Designing a nanobody against a hagfish FAM136A-like protein

The target is protein FAM136A-like isoform X1 from the hagfish Myxine glutinosa, possibly a single domain of it. The site is helical, bringing the start of the chain together with stretches much farther along.

Target sequence: MANAVEMQEKVNNAVNEMLETLDKEHIRKMQARMFRCSAECCDGNKGSTQSVRQCIERCNAPLTQGHALFTAELQRFQERLQRCAIQCSDKAQDAHDLGSSKAETQTRLESCVTSCGKEHLELLPGITRRLQEAFANVPH

Starting nanobody: QVQLQESGGGLVQAGGSLRLSCAASGNTSSIRLMGWYRQAPGKEREFVAGIVRIFEFYADSVKGRFTISRDNAKNTVYLQMNSLKPEDTAVYYCAAGTGVFNFDYWGQGTQVTVSS

Structure prediction before any mutation:
């Protein structure tokens, strides 16, 4: 279990590094642009209250799109890792039900879950590149 | 969607025992993993124990002293803490997840203080 917990921490840290990279390269700039755009909607708009609200909504759209892209990729990554780990748990339970000792099956479970983490950790650089490209293509 | 409520914390002398409880409510049917983390002042949160199916997992620092158990009918996980040391002083957080590897839900924490 200690090895599986350490792997969980590595995966969490790698995801946080990916978020920080996207934040520094894209999200902070998009957020600053959104705030400046929204201020212009208020300062220079002589239209209706609804016109100002619609102006602000348009300013928010790029950031909303960027968050959706990141969330979808992160959800897909987490779901894949979860399916891998659940399969490990099912196989360990089946082995125990068929007569393997709890200690032996717990060792197999730990090794299997650790391998899930390692395999999925290797996917994160590719996911990061895909997200960097997607953020670069979000309309301004 | 899932709420976790810890109880059972308090002050205890070194060598003593405490039993923490954590009740899960809401959409609990998908919860596979339950466990405990702790955070001492000025330190990062650390894993203590977890349980999935029949399998129990412990940090090396608590093996042999702490026991995790689960009552599925009550959607409750327990942490029996024996032979407590001042180093065990921390806020203990209940955690739960839908997988085996990731904790998705967290409780508010309960203080455990072990005096010399």
């Amino acid at each position: 279990m200690a090895n599986a917990v350490e792997m969980q921490e590595k995966v969490n840290n790698a995801v946080n590094e990916m978020l920080e990279t996207l934040d520094k390269e894209h999200i902070r700039k998009m957020q600053a642009r959104m705030f400046r755009c929204s201020a212009e909607c208020c300062d220079g708009n002589k239209g209706s209250t609804q016109s100002v609200r619609q102006c602000i909504e348009r300013c928010n759209a790029p950031l909303t799109q960027g968050h959706a892209l990141f969330t979808a990729e992160l959800q897909r990554f987490q779901e894949r890792l979860q399916r891998c780990a659940i399969q490990c748990s099912d196989k360990a339970q089946d082995a125990h039900d068929l007569g393997s000792s709890k200690a032996e099956t717990q060792t197999r479970l730990e090794s299997c879950v650790t391998s899930c983490g390692k395999e999925h950790l290797e996917l994160l650089p590719g996911i990061t590149r895909r997200l960097q490209e997607a953020f670069a293509n979000v309309p301004h | 969607q899932v709420q976790l409520q810890e109880s059972g914390g308090g002050l205890v002398q070194a060598g003593g025992s405490l039993r923490l409880s954590c009740a899960a409510s809401g959409n609990t049917s998908s919860i596979r993993l339950m466990g405990w983390y702790r955070q001492a002042p000025g330190k990062e949160r650390e894993f203590v124990a977890g349980i999935v199916r029949i399998f129990e997992f412990y940090a090396d620092s608590v093996k042999g002293r702490f026991t995790i158990s689960r009552d599925n009918a009550k959607n409750t996980v327990y942490l029996q803490m024996n032979s407590l040391k001042p180093e065990d002083t921390a806020v203990y957080y209940c955690a739960a997840g839908t997988g085996v590897f990731n904790f998705d839900y967290w409780g508010q924490g309960t203080q455990v203080t072990v005096s010399s």

Numbering runs sequentially along each chain, without an antibody scheme. Nothing here is measured: structures and effects on binding are all predictions. Each mutant is compared with the parent, the best design so far. Edited positions belong to the binder, and the residues they touch belong to the target.

1. What does F to Y at position 103 do? This CDR3 phenylalanine has no steady contact with the target. The modelled interface deteriorates, and the mutant cannot be placed with confidence. The contacts do not explain why an added hydroxyl should matter here.

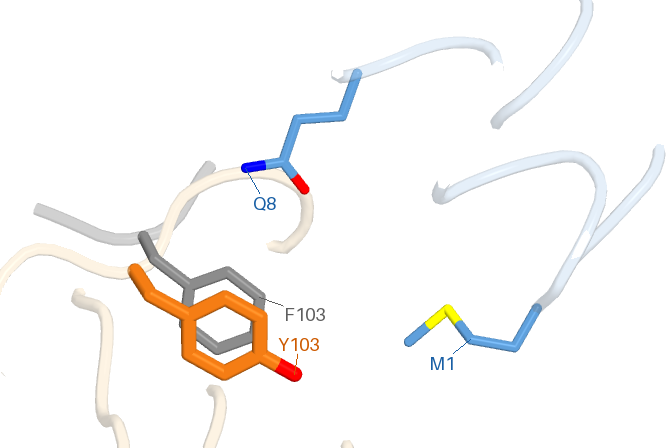
F to Y at position 103 with target M1 and Q8, the old side chain in gray, the new in orange and target residues in blue. These views use one predicted model apiece and draw its polar contacts as dashes; only those that persist from model to model count as bonds in the text.

2. How about R to T at position 32 together with G to D at position 99? R32, in CDR1, rests against I86, while G99, in CDR3, grazes Q82. The pair makes the modelled interface deteriorate. No reliable pose emerges, so neither the shortened arginine nor the added acid can be singled out.

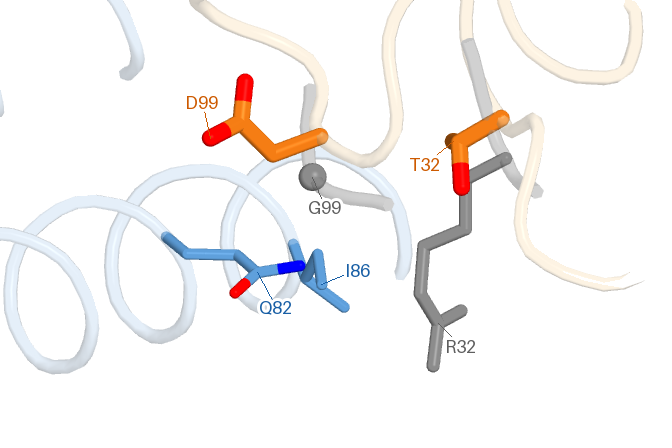
The edits at positions 32 and 99, with target Q82 and I86.

3. What follows from F to K at position 101? The CDR3 ring lies against Q8, L81 and V113. The modelled interface deteriorates, leaving the binder's placement uncertain. A charged amine is probably a poor substitute for a ring beside the nonpolar L81 and V113.

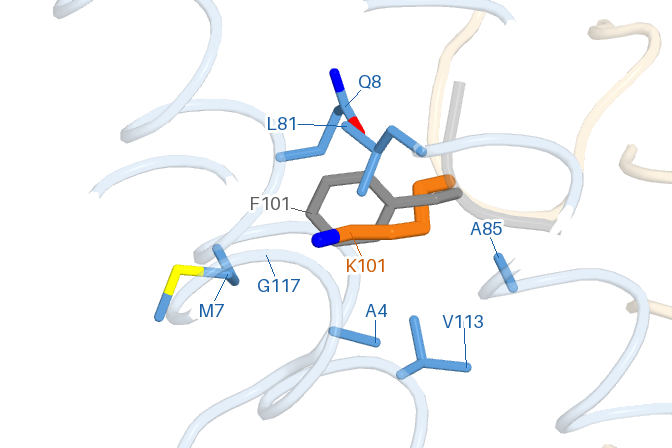
F to K at position 101, with target residues including Q8, L81 and V113.

4. And G to S at position 99 alone? The glycine only brushes Q82. Again the modelled interface deteriorates, with no trustworthy pose to inspect. Since both serine and aspartate appear in poorer mutants, the loop may need glycine's small size or backbone freedom.

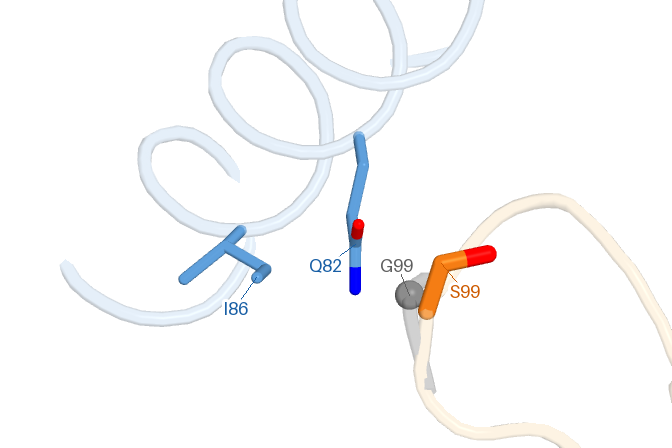
G to S at position 99, with target Q82 and I86.

5. What happens with N to F at position 102? This CDR3 asparagine makes only glancing contact with Q8 and N12. The modelled interface improves greatly, and the mutant becomes the parent. F102 nestles against V11, Q78, L81 and Q82, and the backbones of binder V100 and F101 gain hydrogen bonds to Q82, though binder R53 loses its packing against D90. The ring probably buries nonpolar surface that asparagine leaves uncovered.

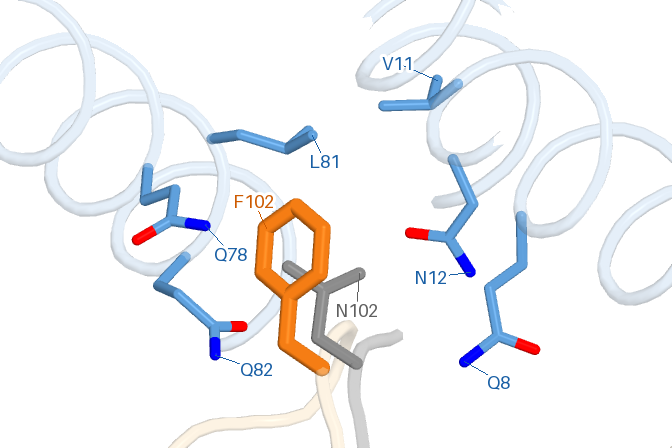
N to F at position 102, with target Q8, V11, N12, Q78, L81 and Q82.

6. Where does F to R at position 57 lead? In CDR2, F57 leans on L109 and E110. Here the modelled interface deteriorates sharply. Arginine keeps the contact with E110 but forms no salt bridge, and it leaves L109. Covering the leucine seems to matter more than offering the glutamate an opposite charge.

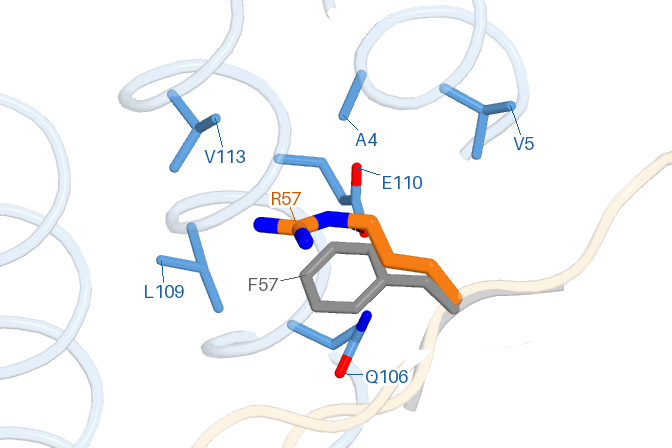
F to R at position 57, with target residues including L109 and E110.

7. What comes of V to E at position 52 with V to W at position 100? V52, in CDR2, skims S89. V100, in CDR3, touches A85, I86 and S89, and its backbone hydrogen-bonds to Q82. The modelled interface improves, and both edits enter the parent. E52 hydrogen-bonds to S89. W100 reaches A4, V5, Q8 and V113, with a hydrogen bond to the backbone of A4 and backbone bonds to Q8 and Q82. Binder R32 gains a salt bridge with D90, while F101 loses a backbone bond to Q8. The indole's reach across helices plausibly helps, but the edits are not separated here.

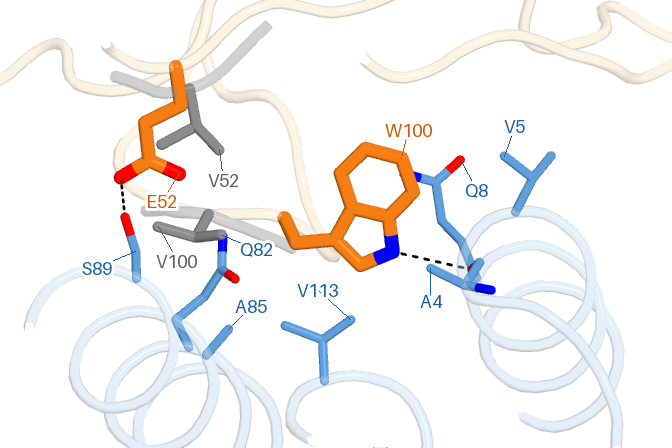
The edits at positions 52 and 100, with target residues including A4, V5, Q8, S89 and V113.

8. What about I to V at position 54 plus F to R at position 57? I54, in CDR2, meets H96 and makes a backbone hydrogen bond to K102, while F57 covers L109 and E110. The modelled interface deteriorates markedly. V54 keeps the isoleucine's contacts, but R57 moves to V5. Binder W100 gives up V5, Q8 and its bond to A4, shifting toward A85, S89 and L109. Arginine may be displacing the tryptophan.

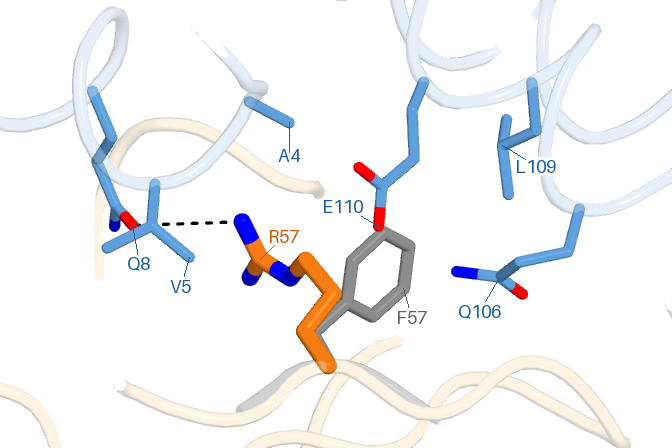
F to R at position 57, with target residues including A4, V5, Q8 and L109.

9. What does F to R at position 57 do alone in this parent? The ring again starts on L109 and E110. The modelled interface deteriorates, though less than with the pair. R57 touches V5 and hydrogen-bonds to Q8, and W100 shifts much as before, so arginine suffices for that rearrangement. The comparison suggests that V54 carries a cost too, which its unchanged contacts do not explain.

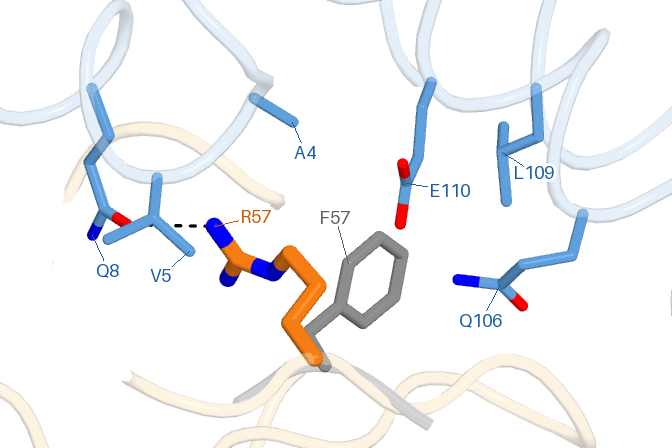
F to R at position 57, with target residues including V5, Q8, L109 and E110.

10. How does the design take R to S at position 32 and R to G at position 53? Both arginines form salt bridges with D90; R32 also touches I86, and R53, in CDR2, touches Q93. A large deterioration of the modelled interface follows. Neither replacement holds a steady contact, and binder F55, W100 and F101 lose contacts too. Leaving D90 without a positive partner is a likely cause, though each arginine's share is unknown.

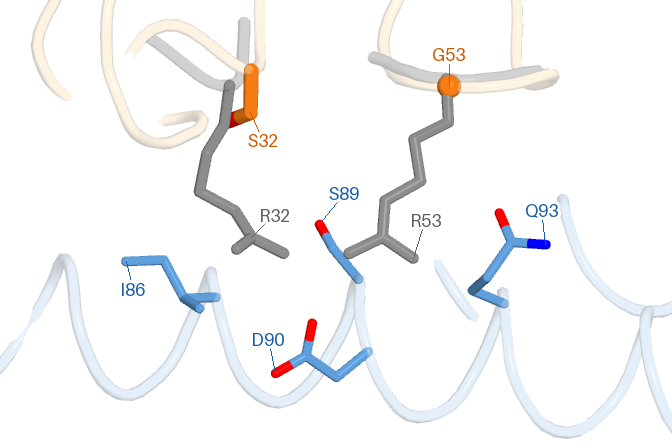
The edits at positions 32 and 53, with target I86, S89, D90 and Q93.

11. What if the edits are R to N at position 32 and G to S at position 99? R32 engages I86 and D90, and the G99 backbone now hydrogen-bonds to Q82. The modelled interface deteriorates. N32 scarcely reaches I86 and makes no salt bridge. S99 lies against Q82, but the backbone bonds from binder positions 99, 101 and 102 to that glutamine disappear. The lost charge, a disturbed loop or both could be responsible.

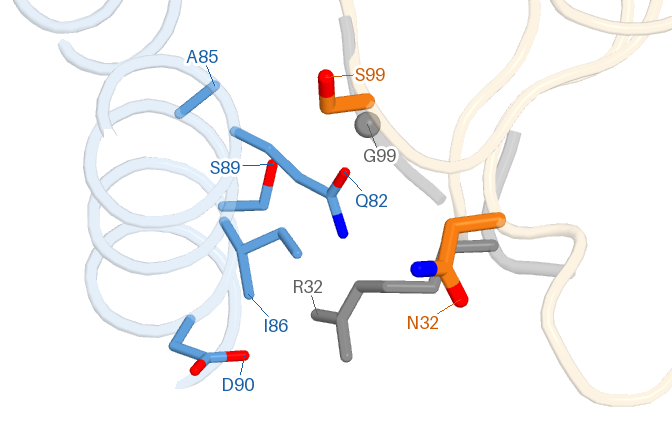
The edits at positions 32 and 99, with target residues including Q82, I86 and D90.

12. What results from E to L at position 52 and T to D at position 98? E52 hydrogen-bonds to S89, and T98, in CDR3, lightly touches Q82 and I86. With these the modelled interface improves, and both are carried forward. L52 fits against S89 and L109, and D98 against I86. Binder F55 trades Q93 for K102, while F101 and F102 lose backbone bonds to Q82. Nonpolar contact with L109 may outweigh the lost hydrogen bonds, but neither edit is tested alone.

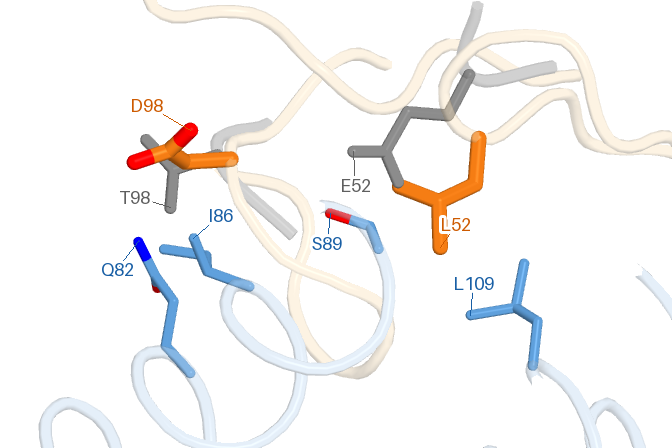
The edits at positions 52 and 98, with target Q82, I86, S89 and L109.

13. How do F to Y at position 57 and D to R at position 98 fare? F57 now touches A4, L109 and E110, and D98 touches I86. The modelled interface deteriorates severely. Y57 only grazes V5, Q106, L109 and E110, and R98 is similarly loose at Q82 and I86. Binder R32 loses its bridge to D90, L52 leaves L109, and F55 leaves K102. The hydroxyl may fit poorly, or the reversed charge may unsettle the loops; the pairing leaves this open.

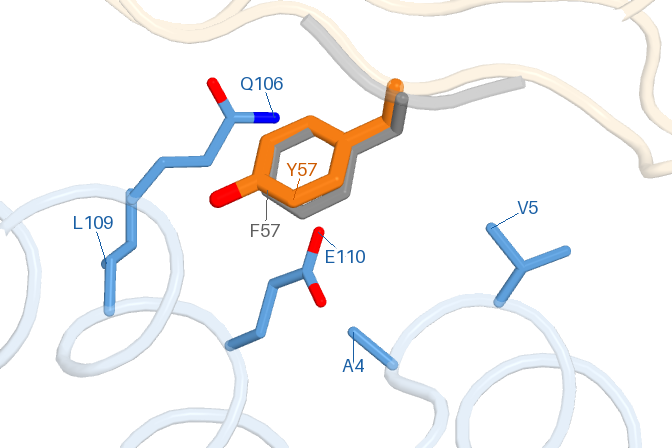
F to Y at position 57, with target A4, V5, Q106, L109 and E110.

14. What does F to N at position 102 do, restoring the original residue? The ring sits against V11, Q78 and L81. The modelled interface deteriorates greatly. N102 offers a hydrogen bond to Q82 instead, while binder R32 loses its bridge to D90, F57 leaves A4, and D98 leaves I86. Tested in both directions, this position appears to favor nonpolar bulk over a small amide.

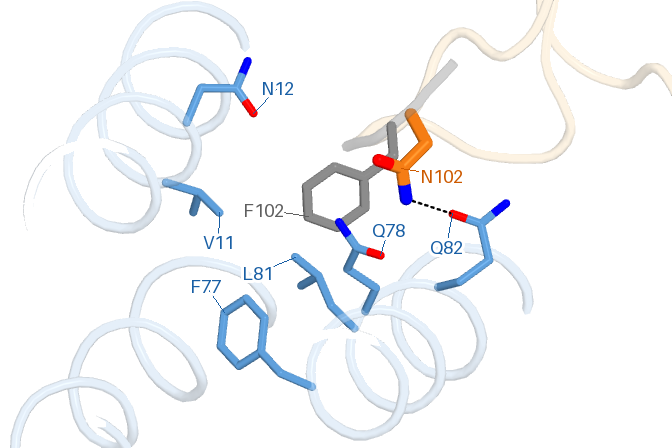
F to N at position 102, with target residues including V11, Q78, L81 and Q82.

15. What about W to M at position 100? The tryptophan contacts A4, V5, Q8 and V113, with hydrogen bonds to A4 and Q8. The modelled interface deteriorates by a wide margin. M100 keeps V113 and the backbone bond to Q8 but loses A4 and V5, and binder R32, L52 and F55 shed contacts too. Hydrophobicity alone seems insufficient: methionine, like valine, lacks the indole's breadth and hydrogen-bonding NH.

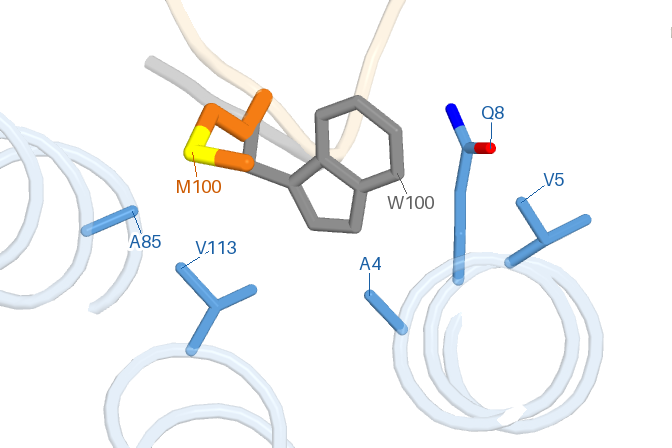
W to M at position 100, with target A4, V5, Q8, A85 and V113.

The best design is mutant 12, which differs from the start by L52, D98, W100 and F102. Its modelled interface is confidently predicted and greatly improved over the starting one.

Final nanobody: QVQLQESGGGLVQAGGSLRLSCAASGNTSSIRLMGWYRQAPGKEREFVAGILRIFEFYADSVKGRFTISRDNAKNTVYLQMNSLKPEDTAVYYCAAGDGWFFFDYWGQGTQVTVSS

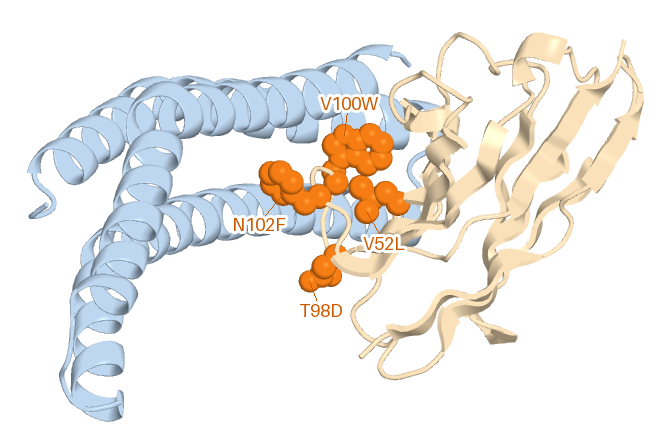
The final complex, with the target pale blue, the binder pale orange and side chains that differ from the start as orange spheres.

What does this target want from a binder? The predictions favor aromatic side chains in CDR3: W100 spanning target A4, V5, Q8 and V113, F101 against L81 and V113, and F102 against V11, Q78 and L81. In CDR2 they favor F57 over target L109, where binder F55 and L52 also gather. At the polar edge, binder R32 and R53 pair with target D90, and binder E56, never edited, pairs with K102. L52 and D98 are supported only as a pair.

The predictions also favor keeping binder G99, F103 and probably I54. They argue against arginine at position 57, lysine at 101, methionine at 100, asparagine at 102, and removing the arginines that face D90. On this modelled surface, a new hydrogen bond does not appear to repay the loss of a well-seated ring.